User: The target is a lysine methyltransferase.

Target sequence: MTNYILKKTSDKGTGVFATRDIRKNELIFQVNLNKFIKYTPEQLEQAVRENPELNGDHSNYAGWGKYVIEETPAAYMNHSCDPNCYFKMKSISVYSVYSLRNIKRGEELTHDYTACSIDQFDGNETWVLDCNCGSENCRGKVTGDFFKMPKQWQVKYYQYLPPSIRRKYRNKFKFRSKN

Starting minibinder: KQSKYTRRRPNNIYYYYLKKAAKELGIEDLFNYKLSDEDKKKLLDAAKKRFPNVPEETLKSMIDFFQ

Predicted structure:
């Protein structure tokens, strides 16, 4: 029995929901974006023009100047500032989704978008979302800038970043960049 | 007001091209800039040229995302 299902919400967005109780650190699903066509922005623009069934809203940055149209459960996971899942990343394109804590059947599966945002690695400006997740520690405005998050938050999520990113940017993390 | 945020990450292809169009208008930090109605119209027109088969409502929602 799969441990998740996609459901439309009352505000017409789609979310991912637990179909059973999920234990802390249980694997929920894996994603391999290398199985998808990787487009330059110009190629994706043309593909969307030529095929109106392609959903550019579901396009996602896949690193190295490339985009995919992501048809995975991860594409539908919503953000929370107090999430119940995390993405453990082998690379930008290959990652696993695990629970952060025990999850009850019927709960929405969420993650912190900032924890897996790597847009800055290619010189892109970060993004901003207005967040109304309802958590006690809701940030209100959520950005893709991992390095501006508090030290304790960075310590928590550092271990889940791609190893190559941890190495390349080792001096930018607050717990490593003394002075 | 009770709804949770349900939008995927805003790093899609529409966001990519909206940033480029904003930069051409002299708007370097789109997320910290309050767009005038004139700026929104210029961005929408640019997006419609680039994506003529995408519903206008979709393109408008991406522009409104920055506000």
């Amino acid at each position: 029995m799969t441990n998740y299902i996609l459901k439309k919400t009352s505000d017409k967005g789609t979310g991912v929901f637990a179909t059973r109780d999920i234990r802390k650190n249980e694997l929920i699903f894996q994603v391999n974006l290398n199985k998808f066509i990787k487009y330059t922005p110009e190629q994706l623009e043309q593909a969307v023009r030529e095929n109106p069934e392609l959903n550019g809203d579901h396009s996602n940055y896949a690193g190295w100047g490339k985009y995919v149209i992501e048809e995975t459960p991860a594409a539908y996971m919503n953000h929370s500032c107090d999430p119940n899942c995390y993405f453990k990343m082998k690379s930008i394109s290959v990652y696993s989704v695990y629970s952060l804590r025990n999850i009850k059947r019927g709960e929405e599966l969420t993650h912190d978008y900032t924890a897996c945002s790597i847009d800055q690695f290619d010189g892109n400006e970060t993004w901003v979302l207005d967040c109304n997740c309802g958590s006690e520690n809701c940030r209100g405005k959520v950005t893709g800038d991992f390095f501006k998050m508090p030290k304790q938050w960075q310590v928590k999520y550092y271990q889940y970043l791609p190893p190559s990113i941890r190495r390349k940017y080792r001096n930018k993390f607050k717990f490593r960049s003394k002075n | 007001k009770q709804s949770k945020y349900t939008r995927r990450r805003p790093n899609n292809i529409y966001y990519y091209y909206l940033k480029k169009a904003a930069k051409e208008l002299g708007i370097e930090d789109l997320f910290n800039y309050k767009l005038s109605d004139e700026d929104k119209k210029k961005l929408l027109d640019a997006a419609k040229k680039r994506f003529p088969n995408v519903p206008e409502e979709t393109l408008k929602s991406m522009i409104d995302f920055f506000q």

Reply: All structures and binding effects discussed here are computed rather than measured.

User: How does binding shift, if at all, with the binder changes Tyr5 to Val, Tyr14 to Met and Phe51 to Pro?

Reply: It is predicted to shift downward. Met14 loses the hold Tyr14 has on target Gly56 and Asp57, and Pro51 keeps target Glu45 but loses Val48. Position 5 is marginal either way. The binder also moves, suggesting that the lost rings help seat it.

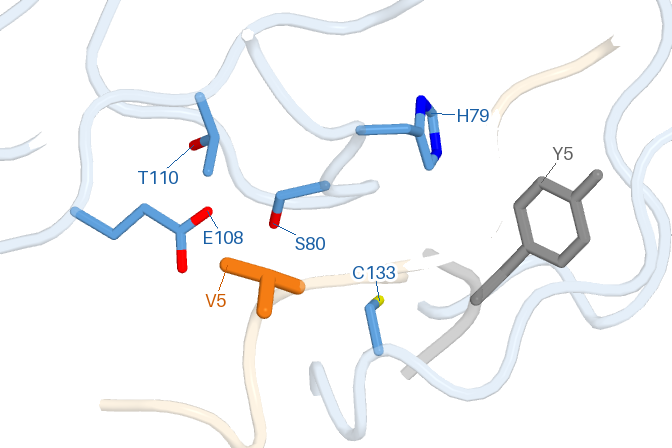
Tyr5 to Val near target His79 and Glu108, with the old binder overlaid on the new pose, the old side chain gray, the new orange and target residues blue. Dashes in these pictures mark polar contacts in a single prediction; the text follows the consensus of the predictions, so the two can differ.

User: Should I worry about Arg7 to Lys, Arg9 to Glu and Phe65 to Tyr?

Reply: Yes, binding is predicted to worsen sharply, with no reliable placement of the binder. In the starting design, both arginines contact target Tyr113, and Phe65 rests on target Leu129. Reversing the charge at position 9 is a plausible cause, though it is not isolated.

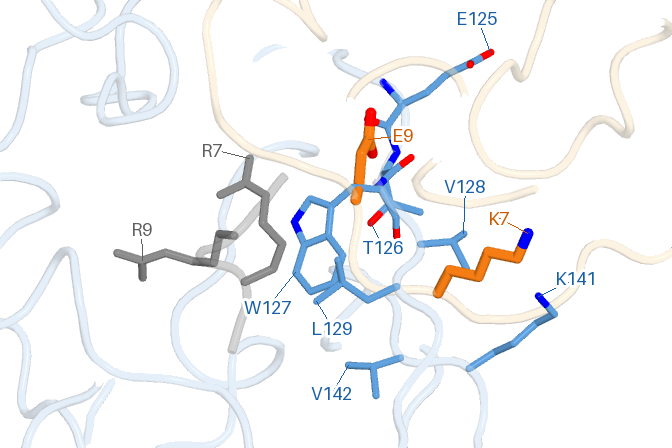
Arg9 to Glu and Arg7 to Lys, overlaid on the earlier pose, with target Trp127 and Leu129.

User: Suppose Arg8 to Val, Tyr17 to Leu and Gln67 to Arg were present. Would this be a poorer binder?

Reply: Yes, a far poorer one by prediction. Arg8 originally hydrogen-bonds to the backbone of target Ala75, Tyr17 engages target Pro41, Glu42 and Glu45, and Gln67 hardly participates. The variant has no dependable pose to show which loss matters.

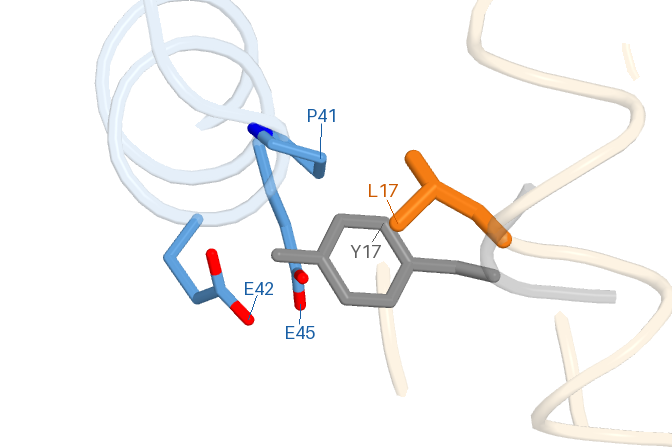
Tyr17 to Leu with target Pro41, Glu42 and Glu45.

User: What is your best estimate for Lys19 to Asn, Ala47 to Leu and Phe65 to Ser?

Reply: They strengthen binding, by this estimate, and the variant becomes the working design. Lys19 only grazes target Glu125, whereas Asn19 hydrogen-bonds to the backbone of target Thr126. Position 65 trades target Leu129 for Val128 and bonds through its backbone to target Lys141. Position 47 still makes no lasting contact. The binder shifts, so the smaller polar side chains may let it settle better.

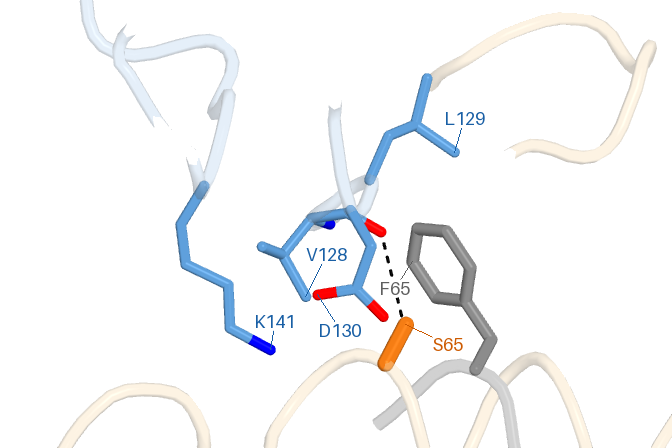
Phe65 to Ser with target Val128, Leu129 and Lys141.

User: Would Asn12 to Lys, Tyr17 to Phe and Phe31 to Leu make the binder better?

Reply: Probably, yes; predicted binding improves, and all three carry forward. Asn12 simply touches target Ser59. Lys12 hydrogen-bonds to target Ser59 and Asn60, lies against Tyr67 and Trp127, and forms a salt bridge with Asp119. Its long, positively tipped chain seems suited to these aromatic and polar neighbours, although the credit may be shared. Phe17 gives up hydrogen bonds but stays on target Pro41 and Glu45, while Leu31 exchanges target Val128 for Thr126.

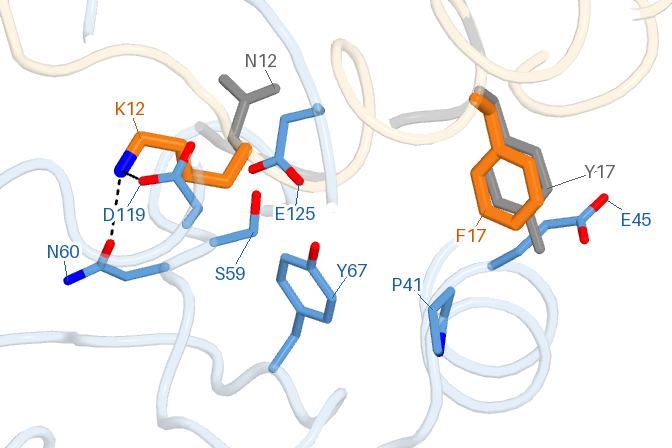
Asn12 to Lys and Tyr17 to Phe with target Pro41, Ser59 and Asp119.

User: Does binding shift with Ile13 to Val, Arg50 to Gln and Phe66 to Trp?

Reply: It shifts steeply downward in the prediction. Neutral Gln50 loses the arginine's salt bridge with target Glu45, and binder Tyr5 loses its packing. Val13 and Trp66 keep their predecessors' partners, so the contacts may explain only part of the drop.

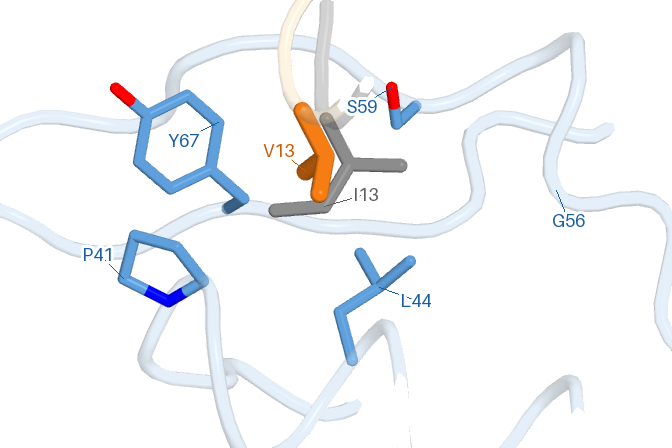
Ile13 to Val with target Pro41, Leu44 and Ser59.

User: Are Tyr15 to Arg, Tyr16 to Lys and Phe51 to Tyr cause for concern?

Reply: Yes, binding is predicted to be much weaker, and no convincing pose emerges. In the working design, Tyr15 lies against target Glu125 and Trp127, Tyr16 against target Pro41 and Tyr67, and Phe51 against target Glu45. Flexible, charged chains may be poor substitutes for the two tyrosine rings.

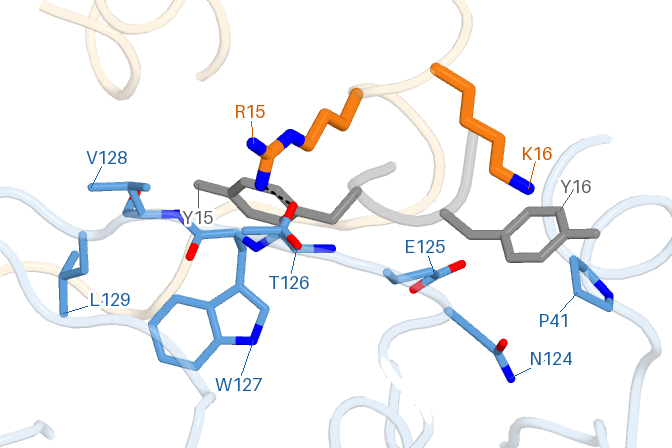
Tyr15 to Arg and Tyr16 to Lys with target Pro41, Glu125 and Trp127.

User: With Tyr16 to Gly, Ser65 to Ala and Gln67 to Phe, would it be a poorer binder?

Reply: Yes, a much poorer one, as modelled. Gly16 bonds through its backbone to target Glu125 but has no side chain to cover target Pro41 and Tyr67. Ala65 lacks the hydroxyl that now bonds to target Asp130. Closer contact between position 67 and target Lys141 apparently cannot compensate.

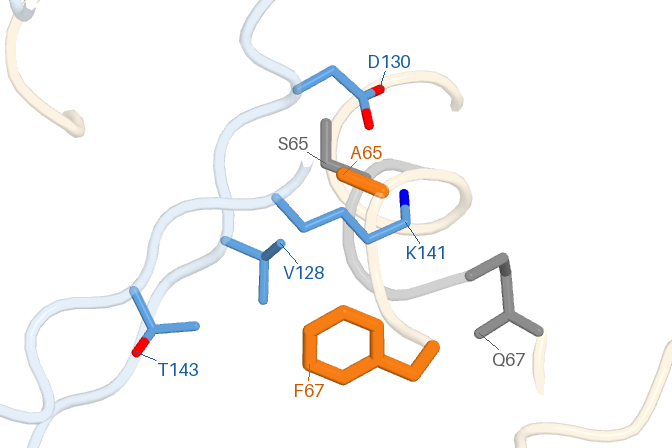
Ser65 to Ala and Gln67 to Phe with target Asp130 and Lys141.

User: Do Arg8 to Gly, Asn11 to Ser and Tyr16 to Phe strengthen, weaken or preserve binding?

Reply: They are predicted to strengthen it, making this the working design. Arg8 by now only brushes the target, whereas the Gly8 backbone hydrogen-bonds to target Asn78 and Tyr113. Glycine's flexibility may help the loop fit. Ser11 adds a hydrogen bond to the backbone of target Asp57, and Phe16 keeps target Pro41 and Tyr67 covered. Binder Arg7 also gains a salt bridge with target Asp11.

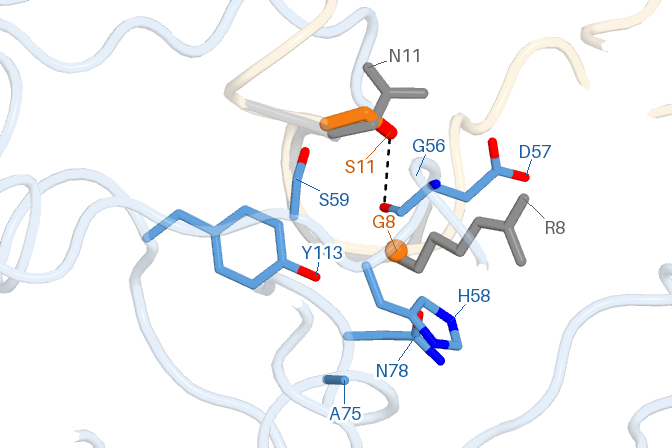
Arg8 to Gly and Asn11 to Ser with target Asp57, Asn78 and Tyr113.

User: Would Thr6 to Tyr, Tyr15 to Trp and Phe16 to His improve it?

Reply: Probably not; the prediction looks worse. Position 6 leaves target Leu129 for the area around His79, and His16 adds hydrogen bonds to target Tyr67 and Glu125. However, Trp15 loses the tyrosine's bond to the backbone of target Val128, and binder Arg7 loses target Asp11. Those losses may outweigh the gains.

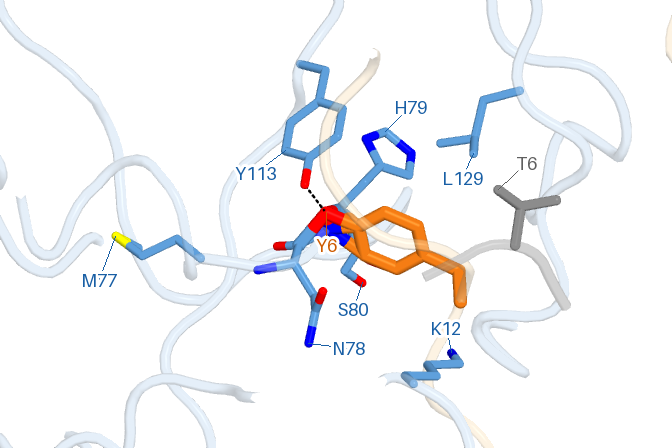
Thr6 to Tyr, with the old binder overlaid on the new pose, near target Asn78, His79 and Leu129.

User: How does binding respond to Thr6 to Leu, Arg9 to Ile and Asn53 to Ala?

Reply: Computed binding falls sharply. Ile9 keeps target Tyr113 but loses the arginine's salt bridge with target Glu70 and its contact with Ala74 and Ala75. Leu6 leaves target Leu129, Ala53 loses the bond to the backbone of target Arg49, and the binder shifts. The hydrophobic replacements seem to remove polar anchors.

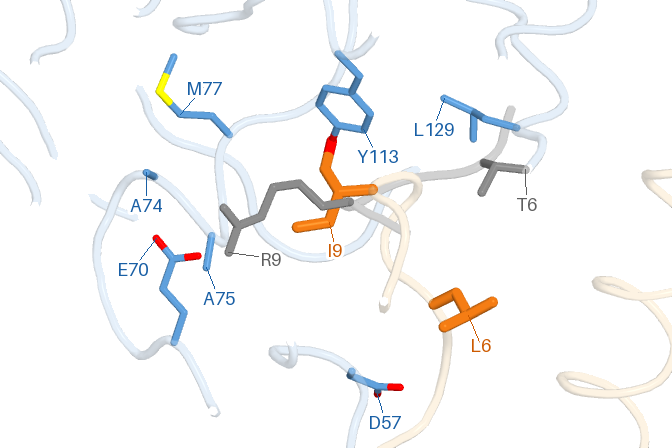
Arg9 to Ile and Thr6 to Leu with target Glu70, Tyr113 and Leu129.

User: Should I worry about Tyr14 to His, Phe17 to Leu and Arg50 to Gly?

Reply: Yes, binding is predicted to worsen. His14 loses the tyrosine's hydrogen bonds with target Asp57. Leu17 scarcely reaches target Glu45, where Phe17 also covers target Pro41 and Glu42, and Gly50 forfeits the salt bridge to that same Glu45. Each replacement may simply be too short.

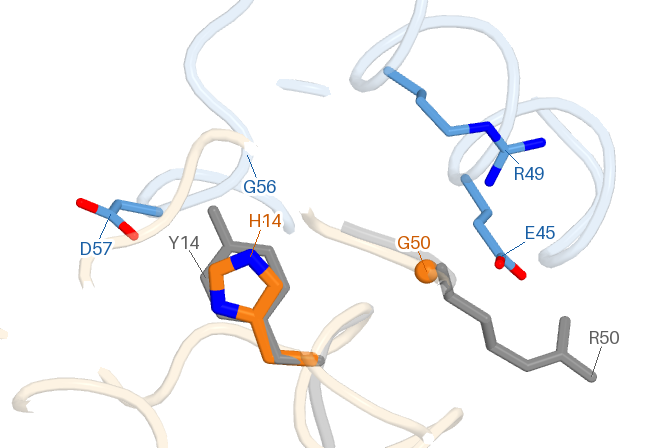
Tyr14 to His and Arg50 to Gly with target Glu45 and Asp57.

User: Suppose it carried Lys12 to Ile, Tyr15 to Glu and Phe66 to Trp. Would it bind less well?

Reply: Yes, far less well by prediction, with no trustworthy pose. All three original residues touch target Trp127. Isoleucine cannot reproduce the lysine's hydrogen bond to target Asn60, and Glu15 could bring negative charge near target Glu125, but both explanations are inferences.

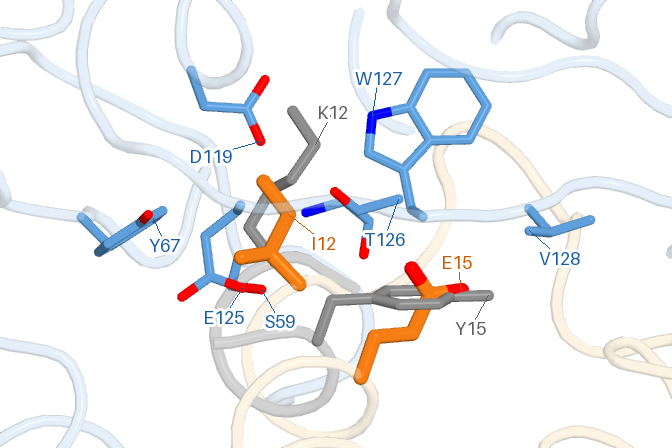
Lys12 to Ile and Tyr15 to Glu with target Ser59, Glu125 and Trp127.

User: What is your estimate for Lys1 to Gln, Ser11 to Gly and Leu59 to Phe?

Reply: They roughly preserve binding, by this estimate, and the working design stays unchanged. Binder positions 1 and 59 have no stable target contact before or after. Gly11 loses the bond to target Asp57, which is perhaps dispensable or offset by new packing elsewhere.

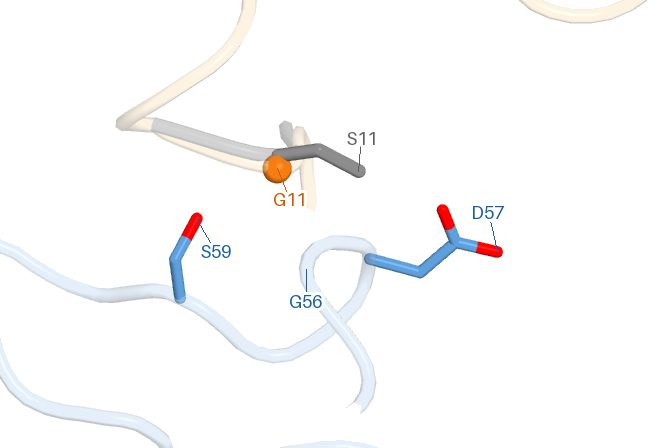
Ser11 to Gly with target Gly56, Asp57 and Ser59.

User: Would Arg7 to Met, Lys12 to Tyr and Phe16 to Lys make it better?

Reply: Probably not; it looks far worse in the prediction. Met7 loses salt bridges with target Asp11 and Glu108. Tyr12 keeps the lysine's packing partners and bonds to target Ser117, but loses part of the bonding to Ser59 and Asn60. Lys16 gives up target Tyr67 for a salt bridge with Glu125, apparently too little compensation.

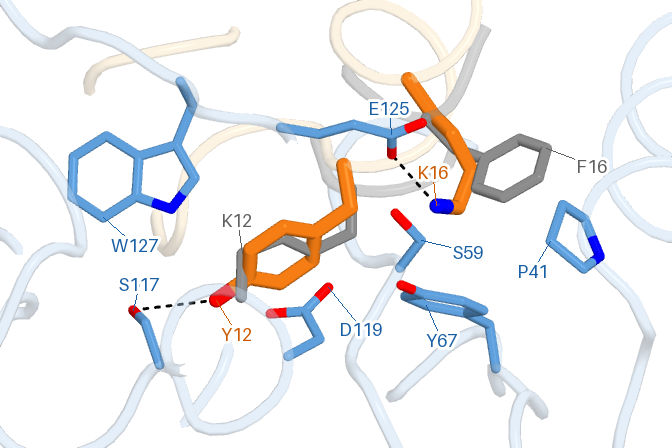
Lys12 to Tyr and Phe16 to Lys with target Tyr67, Ser117 and Glu125.

User: Which way, if any, does binding move with Lys12 to Phe, Ile13 to Gly and Asn19 to Lys?

Reply: Far downward, as computed, leaving the binder's position uncertain. In the working design, Lys12 and Ile13 both bond to target Ser59, Ile13 fits against target Pro41 and Leu44, and Asn19 holds target Thr126. Replacing them together probably unseats the first helix.

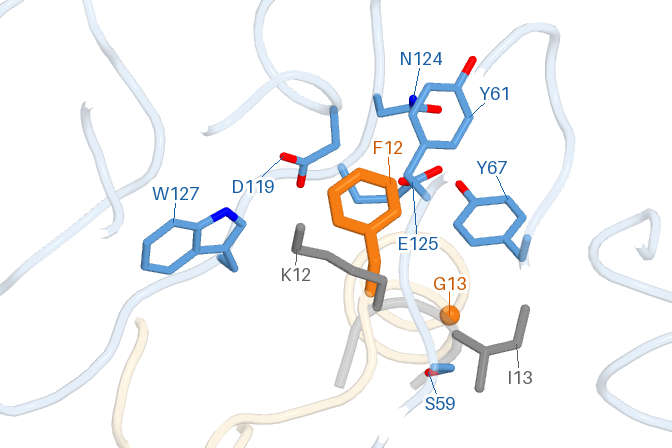
Lys12 to Phe and Ile13 to Gly, overlaid on the earlier pose, with target Ser59 and Tyr67.

User: Should Ser11 to Ala, Phe16 to Leu and Asn19 to Asp concern me?

Reply: Yes, predicted binding is much weaker, with no dependable pose. Since the Gly11 variant tolerates losing serine, the other changes are likelier causes. Leu16 lacks the ring that meets target Pro41 and Tyr67, and Asp19 may repel target Glu125, which Asn19 touches.

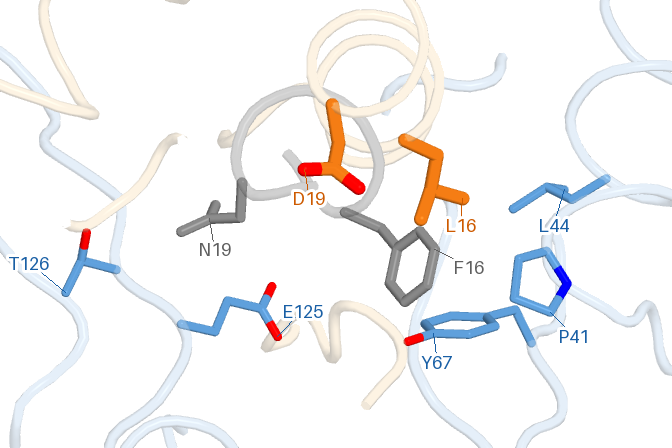
Phe16 to Leu and Asn19 to Asp with target Pro41, Tyr67 and Glu125.

User: Given Phe16 to Tyr, Leu31 to Arg and Pro52 to Asp, would it be a poorer binder?

Reply: Yes, a poorer one, as modelled. Arg31 trades target Thr143 for a salt bridge with Asp145, but approaches the like charge of target Lys148. Asp52 loses the proline's contact with target Arg49, and binder Arg7 loses target Asp11. Tyr16 retains its packing and appears in earlier working designs, so it seems less suspect.

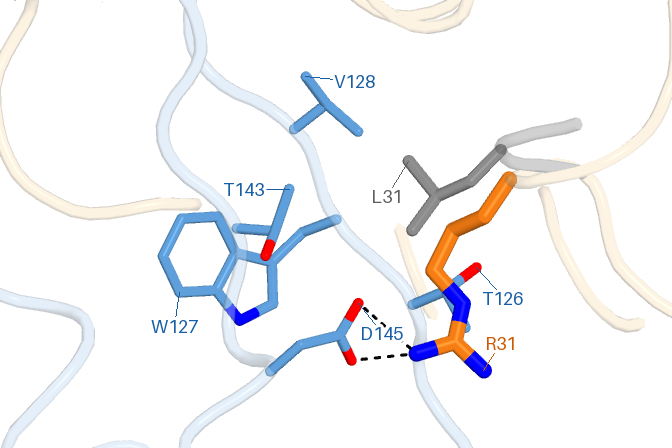
Leu31 to Arg with target Thr126, Thr143 and Asp145.

User: Which design comes out best, and what does this target want?

Reply: The best combines Arg8 to Gly, Asn11 to Ser, Asn12 to Lys, Tyr16 to Phe, Tyr17 to Phe, Lys19 to Asn, Phe31 to Leu, Ala47 to Leu and Phe65 to Ser. It is predicted to bind far better than the start, with a confidently modelled interface.

Final sequence: KQSKYTRGRPSKIYYFFLNKAAKELGIEDLLNYKLSDEDKKKLLDALKKRFPNVPEETLKSMIDSFQ

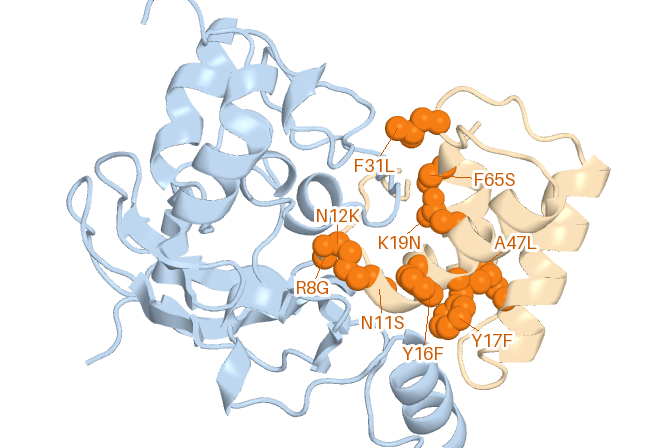
The final complex, with the target pale blue, the binder pale orange and side chains that differ from the start as orange spheres.

Because the changes come in groups, individual preferences are inferred. In the binder's early loop, the predictions favor Arg7 facing target Asp11 and Glu108, a flexible Gly8, and Arg9 facing target Glu70.

Along the first helix, they favor a long, charged Lys12 at target Ser59 and Asn60, a hydrophobic Ile13 at target Pro41 and Leu44, and a neutral, polar Asn19 at target Thr126. Tyrosine suits binder positions 14 and 15, where it both packs and hydrogen-bonds, while phenylalanine suffices at 16 and 17 around target Pro41. Further support comes from Arg50 pairing with target Glu45, Ser65 bonding to target Asp130, and Leu31 and Phe66 resting by target Thr126.

The predictions disfavor removing those salt bridges, replacing the first helix's rings with small or charged side chains, and adding contacts at the expense of the early loop's grip.